The starting design was a 94-residue minibinder, modelled against a CBS domain-containing protein from Eubacteriales.

Target sequence: MNISFFLKPKVEVSYLTESCPVQKAIDDMLHSGFTAIPVVDAKGKYAGTITEGDFLRLVLHYPKENLEQLTVGQVELRVHHRSVSIDARMEDMVDLVTMQNFVPVVDGRGIFCGIVTRRDVITYLCKQLGN

Starting binder sequence: GKEERKELIKELQMVLYGLIKFGEDVIKKEEEFKKKSPKNIKLMKEFKEIFKEMKPKFKFFAENPGILPTPEEIEEIESKSNRMEDLKNEMKKN

Structure prediction before any mutation:
């Protein structure tokens, strides 16, 4: 089964750009209730995942004035979510969907297309089996 | 038809058995994690408690594909599995 059936497309996903000010990114994460958010670069390529833990380290180690001048792209990201190709099959990503809160999906150029979540996979399969 | 249903069952089983394998692989590294940091003792205890609760549920649905999890059970699977991943990542960082 192709993973495109499970894809939560980019337009439905909260994500950050590397140019986003850290202060705005913190506010966005707190407002959303998410603990981890995808980061994309200026070309739209998946650049990594920023977490509450990353922000906590920044707040603890940076003076407020210096923190206000940081962008997301300047943050050392400690969580290394592995991505999969949009052309991937279910068997190619099953280990990732069980080990990661979400799986970033990219095209052949590395452009961020969206995410696959464990909930969406299980929900889709159960819905199809229950019909 | 029948072939589509078998494929869907197989894919659901892959996810559920994958969650069992994930939990077991983390627990196999228990001593490695504890040696890294004493903070990991408490985190590993919580991980093991969650996995002890959830493994029978993962196994039940994987072995009984005619019995589907409810929306509430899907939410529990997601919530507990996400916590397990968070604990593993925290132990790895410590």
């Amino acid at each position: 089964m192709n993973i495109s059936f499970f894809l939560k497309p980019k337009v439905e996903v909260s994500y950050l750009t590397e140019s986003c000010p850290v202060q705005k990114a913190i506010d966005d994460m707190l407002h959303s209730g998410f603990t981890a958010i995808p980061v994309v670069d200026a070309k739209g390529k998946y650049a990594g995942t920023i977490t509450e833990g990353d922000f906590l380290r920044l707040v603890l180690h940076y003076p407020k004035e210096n923190l206000e001048q940081l962008t997301v792209g300047q943050v050392e990201l400690r969580v290394h979510h592995r991505s999969v190709s949009i052309d991937a099959r279910m068997e190619d990503m099953v280990d990732l969907v069980t080990m990661q809160n979400f799986v970033p999906v990219v095209d052949g150029r590395g452009i961020f297309c969206g995410i696959v979540t464990r909930r969406d996979v299980i929900t889709y399969l159960c819905k199809q089996l229950g019909n | 038809g029948k072939e589509e249903r078998k494929e869907l069952i197989k894919e659901l089983q892959m996810v559920l058995y994958g969650l069992i394998k994930f939990g077991e692989d983390v627990i196999k590294k228990e001593e490695e994690f504890k040696k890294k940091s004493p903070k990991n003792i408490k985190l590993m205890k919580e991980f093991k408690e969650i996995f002890k609760e959830m493994k029978p549920k993962f196994k039940f649905f994987a072995e009984n594909p005619g019995i589907l999890p409810t929306p509430e059970e899907i939410e529990e699977i997601e919530s507990k599995s996400n916590r397990m991943e968070d604990l593993k990542n925290e132990m790895k960082k410590n």

The binder met the target with two helices and a loop. Along helix 1, its R5, L8 and I9 gathered around target L129, while E11, L12, M14, V15, L19 and F22 lay across a largely nonpolar helical surface that included target M90, V94, M99, I122 and L125. The binder's loop residues L68 and P69 covered target C126. Helix 3 made more polar contacts, facing the target's R118 and R119 and the loop holding its Q100 and N101.

Every structure and outcome here was computed, and none was confirmed by experiment. Each variant was compared with the parent sequence, meaning the best design up to that point, and a swap was carried forward only if it ranked better.

## Variant 1: V15I

V15I, in helix 1, was predicted to be neutral. Valine had rested against target I122, and isoleucine kept that contact while also reaching target V97. The site appeared to have room for an extra methyl group without rewarding it.

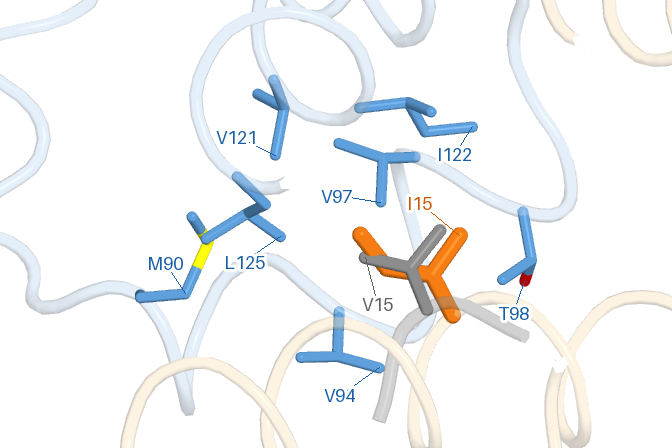
Binder swap V15I, with the old side chain in gray, the new one in orange and target residues, including V94, V97 and I122, in blue. In every panel, a dashed line is a polar contact in that particular model; some don't hold up in repeat predictions, and the text doesn't count them.

## Variant 2: E11D

The helix 1 swap E11D ranked about level with the parent sequence. The shorter aspartate stayed against target M90 and L125 but lost glutamate's contact with target M1, including a backbone hydrogen bond. Either that bond mattered little, or other shifts offset it, such as a new salt bridge from binder E85 to target R118.

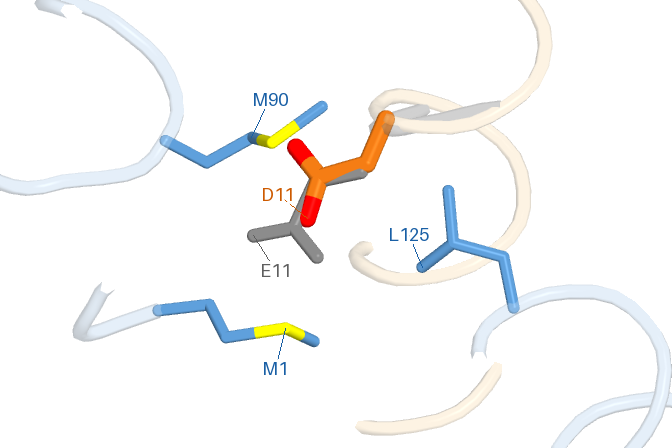
Binder swap E11D beside target M1, M90 and L125.

## Variant 3: E78P

E78P, in helix 3, ranked worse. Glutamate had lain against target R119 and formed a salt bridge with it. The variant could not be placed reliably, so its contacts were unknown. Proline removes the charge and tends to disrupt a helix, and either effect could have contributed.

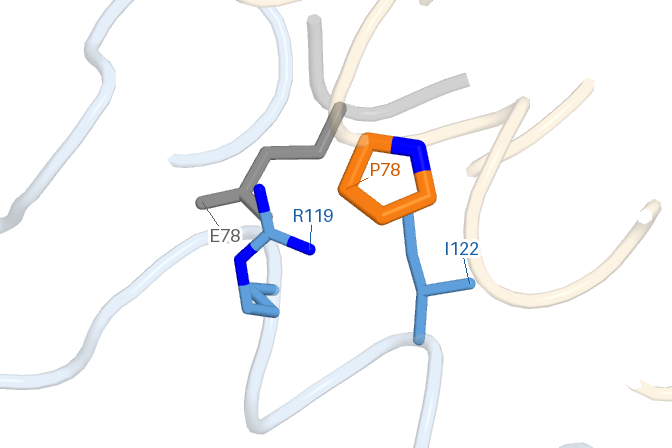
Binder swap E78P with target R119 and I122.

## Variant 4: L19F

L19F left the ranking essentially unchanged. Like leucine, phenylalanine reached from helix 1 to target T98 and R118, and its ring also touched target I122. A larger hydrophobic side chain seemed to fit here, although the added contact brought no clear advantage.

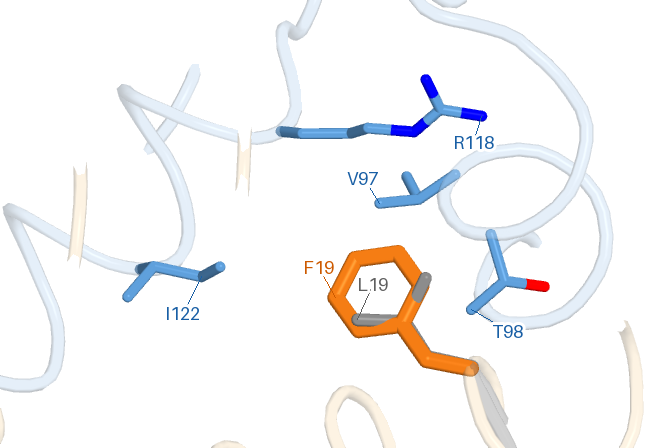
Binder swap L19F among target V97, T98, R118 and I122.

## Variant 5: L68A

The loop swap L68A was computed to be unfavorable. Leucine had covered target C126 and L129, and the model of the alanine variant was too uncertain to show what replaced those contacts. A lone methyl group was probably too small to cover the same nonpolar patch.

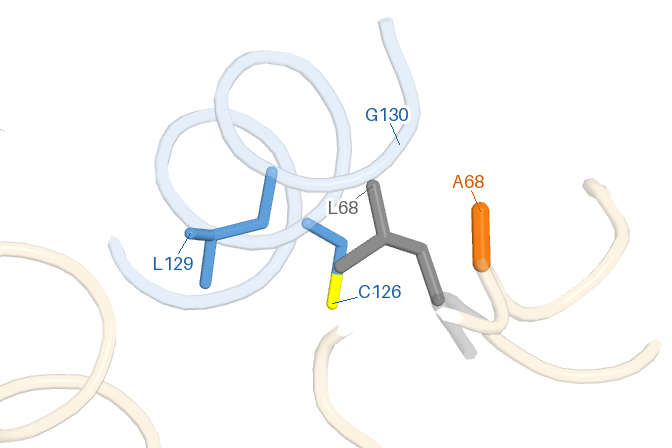
Binder swap L68A near target C126, L129 and G130.

## Variant 6: E85V

E85V, in helix 3, ranked far better and entered the parent sequence. Glutamate had contacted target M99, Q100 and N101, with a hydrogen bond to the N101 backbone. Valine kept only the M99 and Q100 contacts. Elsewhere, binder L12 reached target I122 and binder D86 gained a hydrogen bond to target T35.

Partly burying a carboxylate strips away its water, a cost that a hydrogen bond may not repay. A compact nonpolar side chain plausibly avoided that cost and let nearby residues settle.

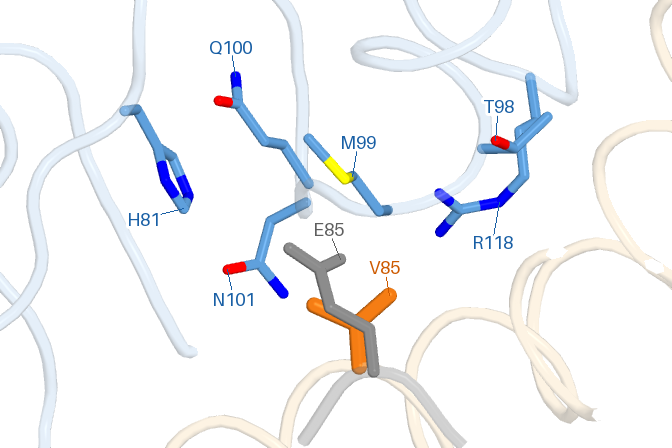
Binder swap E85V facing target M99, Q100, N101 and R118.

## Variant 7: S81R

S81R was predicted to be strongly deleterious. On helix 3, the small serine had sat against target R118. Arginine formed a hydrogen bond to the backbone of target T98 but brought its positive charge close to R118, and binder E11 lost its hydrogen bond to target M1. Repulsion and crowding likely outweighed the new bond.

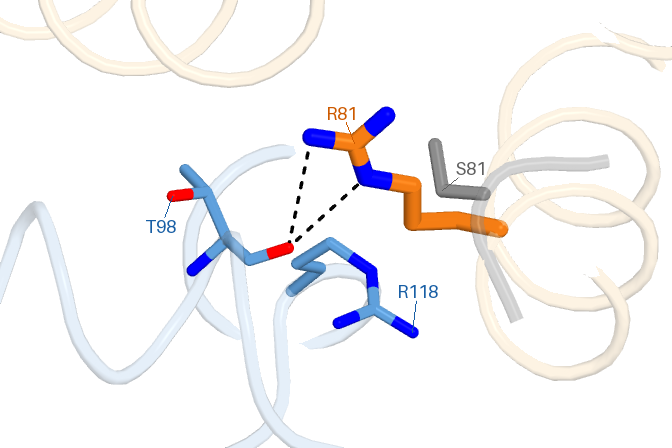
Binder swap S81R next to target T98 and R118.

## Variant 8: K93N

K93N, at the end of helix 3, was computed to be favorable and was carried forward alongside E85V. In the parent sequence, lysine had hydrogen-bonded to target T51 and leaned on target R78. Asparagine stayed against that arginine and bonded to its backbone instead of to T51. A neutral amide may have suited this spot because it offered a hydrogen bond without setting two positive charges side by side.

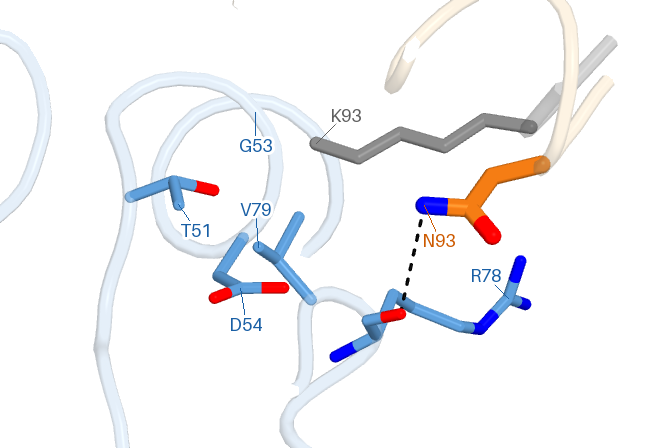
Binder swap K93N with target T51, R78 and V79.

## Variant 9: E78L

With E78L in helix 3, the design ranked worse. Glutamate, in this parent sequence, formed a salt bridge with target R118 and lay along target R119. Leucine touched both arginines but could not pair with their charge, and several nonpolar contacts shifted elsewhere. Together with E78P, this suggested that the negative charge mattered, since even a helix-friendly replacement fell short.

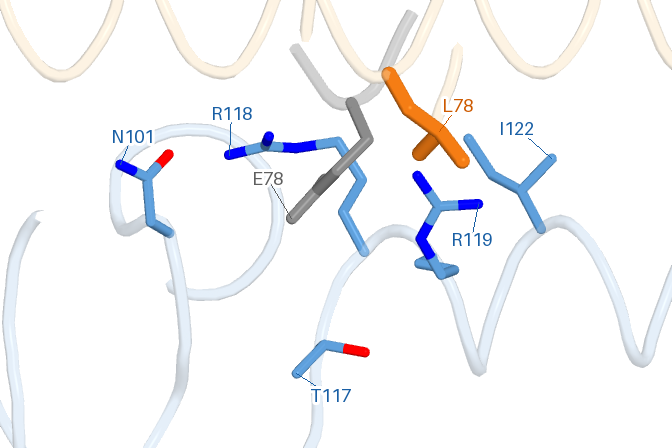
Binder swap E78L beside target R118, R119 and I122.

## Variant 10: L19Y

The helix 1 swap L19Y was predicted to be deleterious. Tyrosine kept leucine's contacts with target T98 and R118 and added target I122, which binder L12 no longer reached. Phenylalanine had touched the same residues without penalty in an earlier parent sequence, so the ring's contacts did not explain the result. The hydroxyl may have been costly to bury without a hydrogen-bond partner.

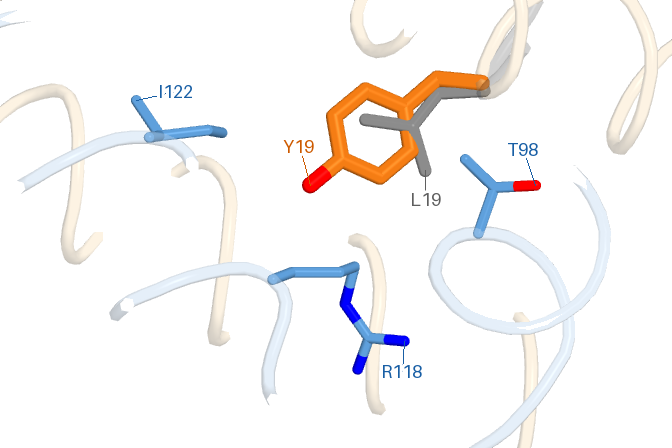
Binder swap L19Y against target T98, R118 and I122.

## Variant 11: V15H

V15H ranked worse than the parent sequence. Histidine left valine's partner, target I122, and reached from helix 1 toward target M90, V94, V97 and V121, while binder E11 lost its hydrogen bond to target M1. Given that isoleucine had been tolerated, this hydrophobic site probably disfavored a bulkier, polar ring, however many neighbors it touched.

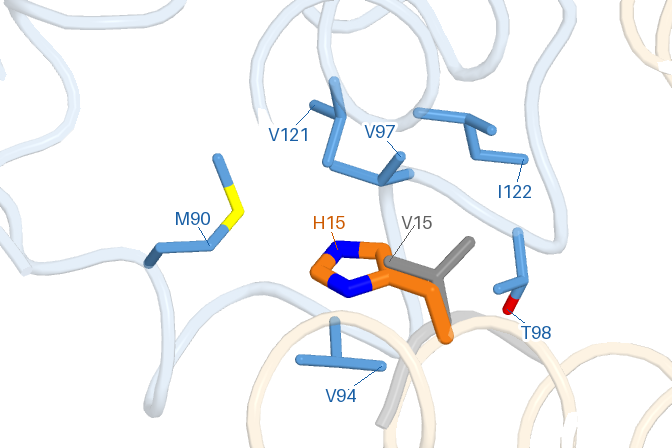
Binder swap V15H among target M90, V94, V97, V121 and I122.

## Variant 12: N82I

N82I, in helix 3, was computed to be unfavorable. Asparagine's hydrogen bond to target R118 gave way to a contact between isoleucine and target N101. Binder L19 also lost touch with R118, as did binder N89 with target V79. Nonpolar bulk appeared to be a poor substitute for the bond to the arginine.

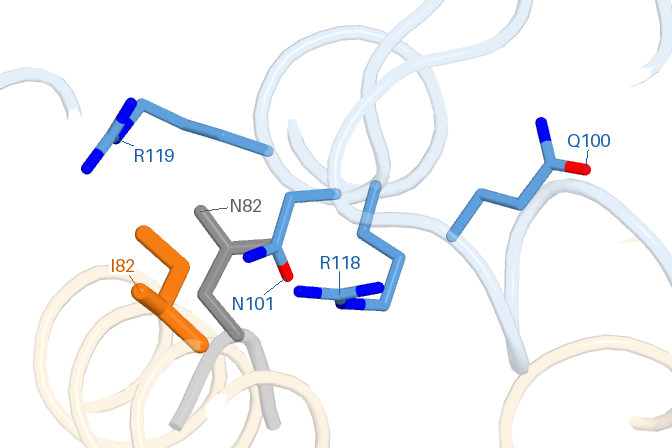
Binder swap N82I near target Q100, N101 and R118.

## Variant 13: L12R

The helix 1 swap L12R ranked far worse. Leucine had sat against target I122, whereas arginine lay against target L129 and hydrogen-bonded to the backbone of target Q128 and N131. Binder L68 also came away from target C126. The long, charged side chain seemed to find polar partners toward the target's C-terminus at the expense of hydrophobic packing.

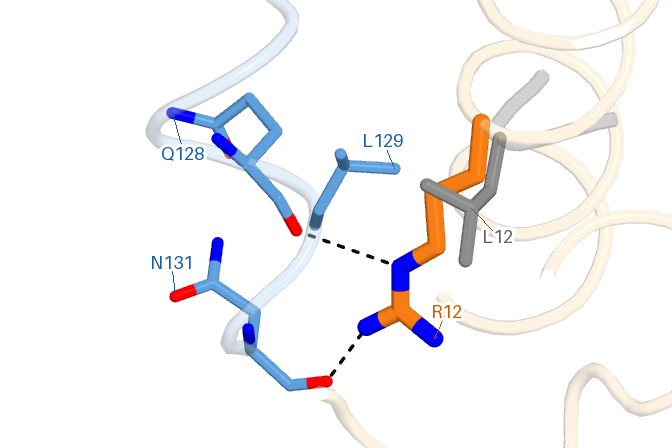
Binder swap L12R with target Q128, L129 and N131, the old binder superimposed on the new pose.

## Variant 14: V85I

V85I was predicted to be neutral, so valine stayed. Isoleucine preserved the contacts with target M99 and Q100 and extended to target N101. The similar ranking of these two branched side chains supported the idea that nonpolar character counted for more than exact size at this helix 3 position.

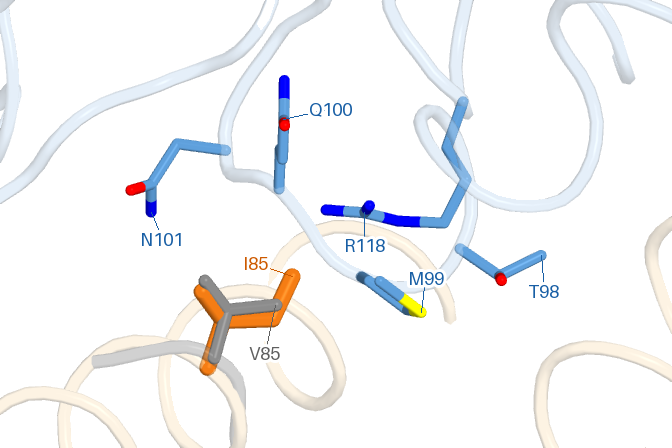
Binder swap V85I facing target M99, Q100 and N101.

## Variant 15: N82K

N82K ranked worse. Lysine lost asparagine's hydrogen bond and only grazed target T35, N101 and R118, while binder D86, one turn along helix 3, lost its bond to T35. A positive charge near R118 may have added a penalty, but the missing bond to that arginine was the simpler explanation, since N82I shared it.

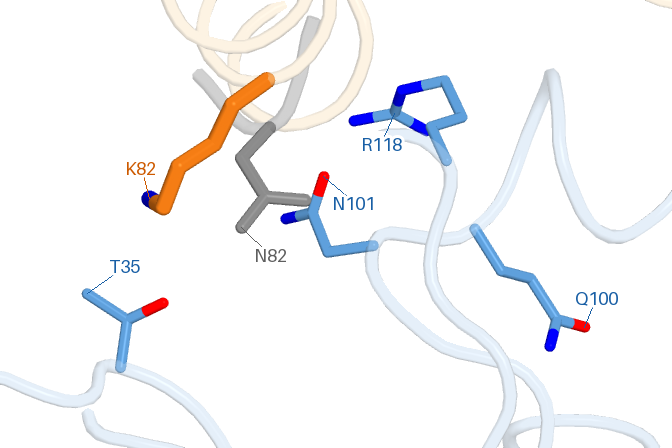
Binder swap N82K beside target T35, N101 and R118.

## Variant 16: F22Y

F22Y, in helix 1, made no appreciable difference to the ranking. Both rings rested on target M99. In contrast to binder position 19, this site accepted tyrosine, perhaps because the hydroxyl could remain in water.

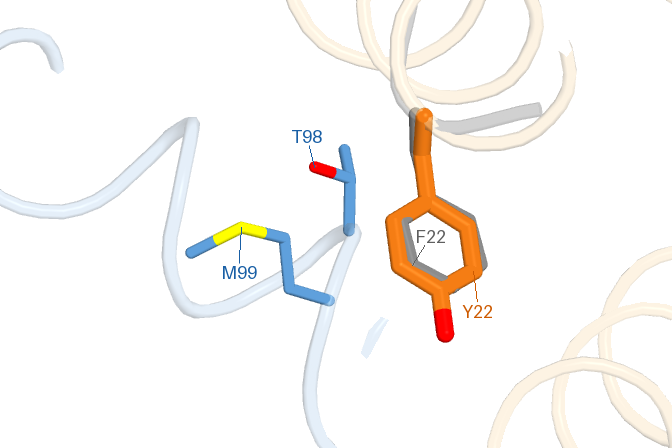
Binder swap F22Y next to target T98 and M99.

## Variant 17: E75D

The helix 3 swap E75D was computed to be neutral. Aspartate no longer lay along target R119 as glutamate had, but it retained the salt bridge. The charge pairing appeared to be enough, with side-chain length secondary.

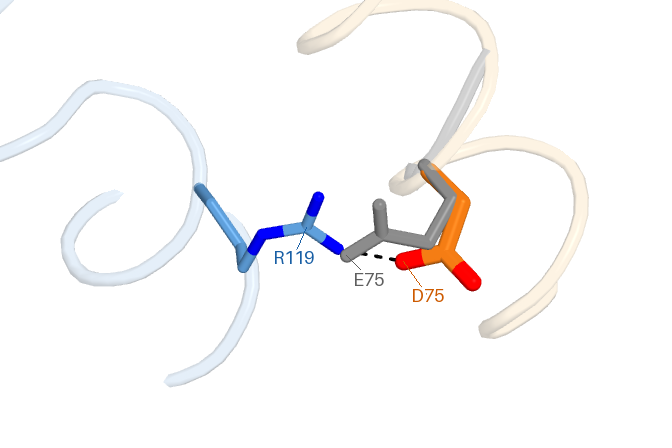
Binder swap E75D with target R119.

## Variant 18: R5N

R5N, near the start of helix 1, ranked about the same as the parent sequence. Arginine had both touched target L129 and hydrogen-bonded to its backbone. Asparagine kept the contact without the bond, which suggested that the bond contributed little.

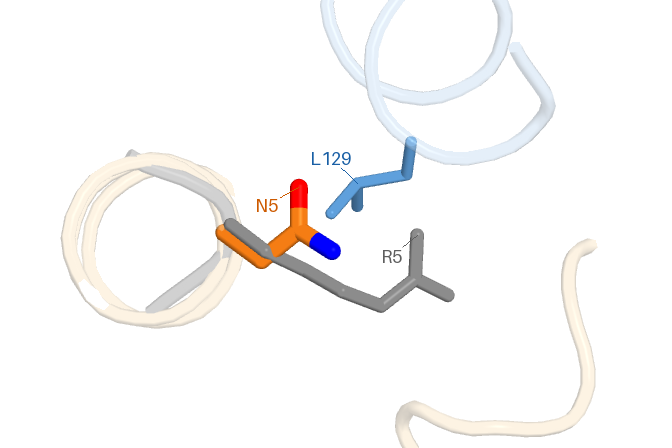
Binder swap R5N beside target L129.

## Variant 19: R5M

R5M was predicted to be neutral. Methionine also stayed against target L129 without arginine's hydrogen bond, and binder I74 picked up a contact with target C126. Charged, polar and nonpolar side chains thus ranked alike at binder position 5.

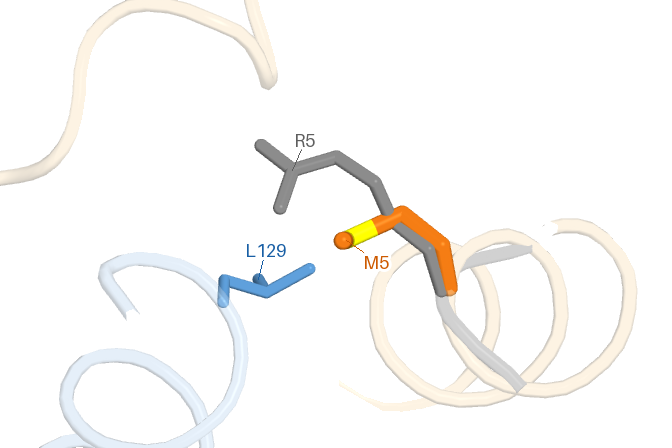
Binder swap R5M against target L129.

## The resulting design

The best design overall was E85V+K93N. It ranked far better than the starting design, and its interface was predicted with confidence.

Final binder sequence: GKEERKELIKELQMVLYGLIKFGEDVIKKEEEFKKKSPKNIKLMKEFKEIFKEMKPKFKFFAENPGILPTPEEIEEIESKSNRMVDLKNEMKNN

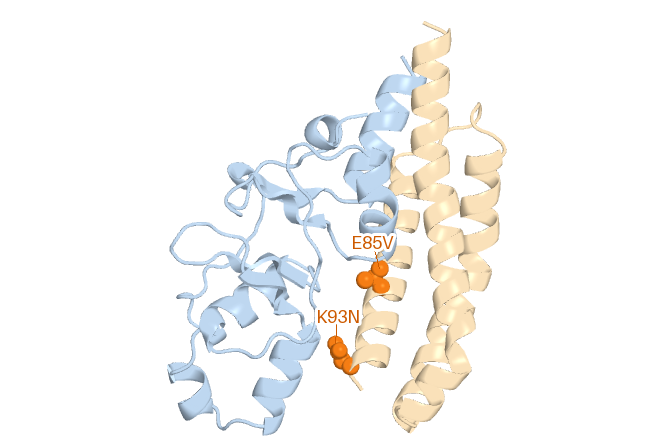
The whole final complex, with the target in pale blue, the binder in pale orange and the side chains of E85V+K93N as orange spheres.

## What this target wants from a binder

The predictions favored hydrophobic cover over the target's helices, supplied by binder L12, V15 and I74 on target I122, binder L19 on target T98 and R118, and binder L68 on target C126 and L129. Modestly larger nonpolar residues were tolerated at binder positions 15 and 19. Arginine at 12 was strongly disfavored, and polar rings at 15 or 19 and alanine at 68 also ranked worse.

Around target R118 and R119, the predictions favored complementary polar chemistry from the binder: acidic residues at 75 and 78, a hydrogen-bonding asparagine at 82, and a small serine rather than arginine at 81. They argued against placing positive charge near these arginines, trading the polar partners of R118 for hydrophobic bulk, or putting proline at 78.

Farther along helix 3, the largest predicted gain came from replacing the acid at binder position 85 with valine against target M99 and Q100, where isoleucine served about as well. At binder position 93, asparagine was preferred to lysine beside target R78. Binder positions 5, 11 and 22 tolerated the swaps tried. Across the interface, extra contacts alone did not raise the ranking, and what appeared to count was matching each side chain's charge and polarity to the surface it faced.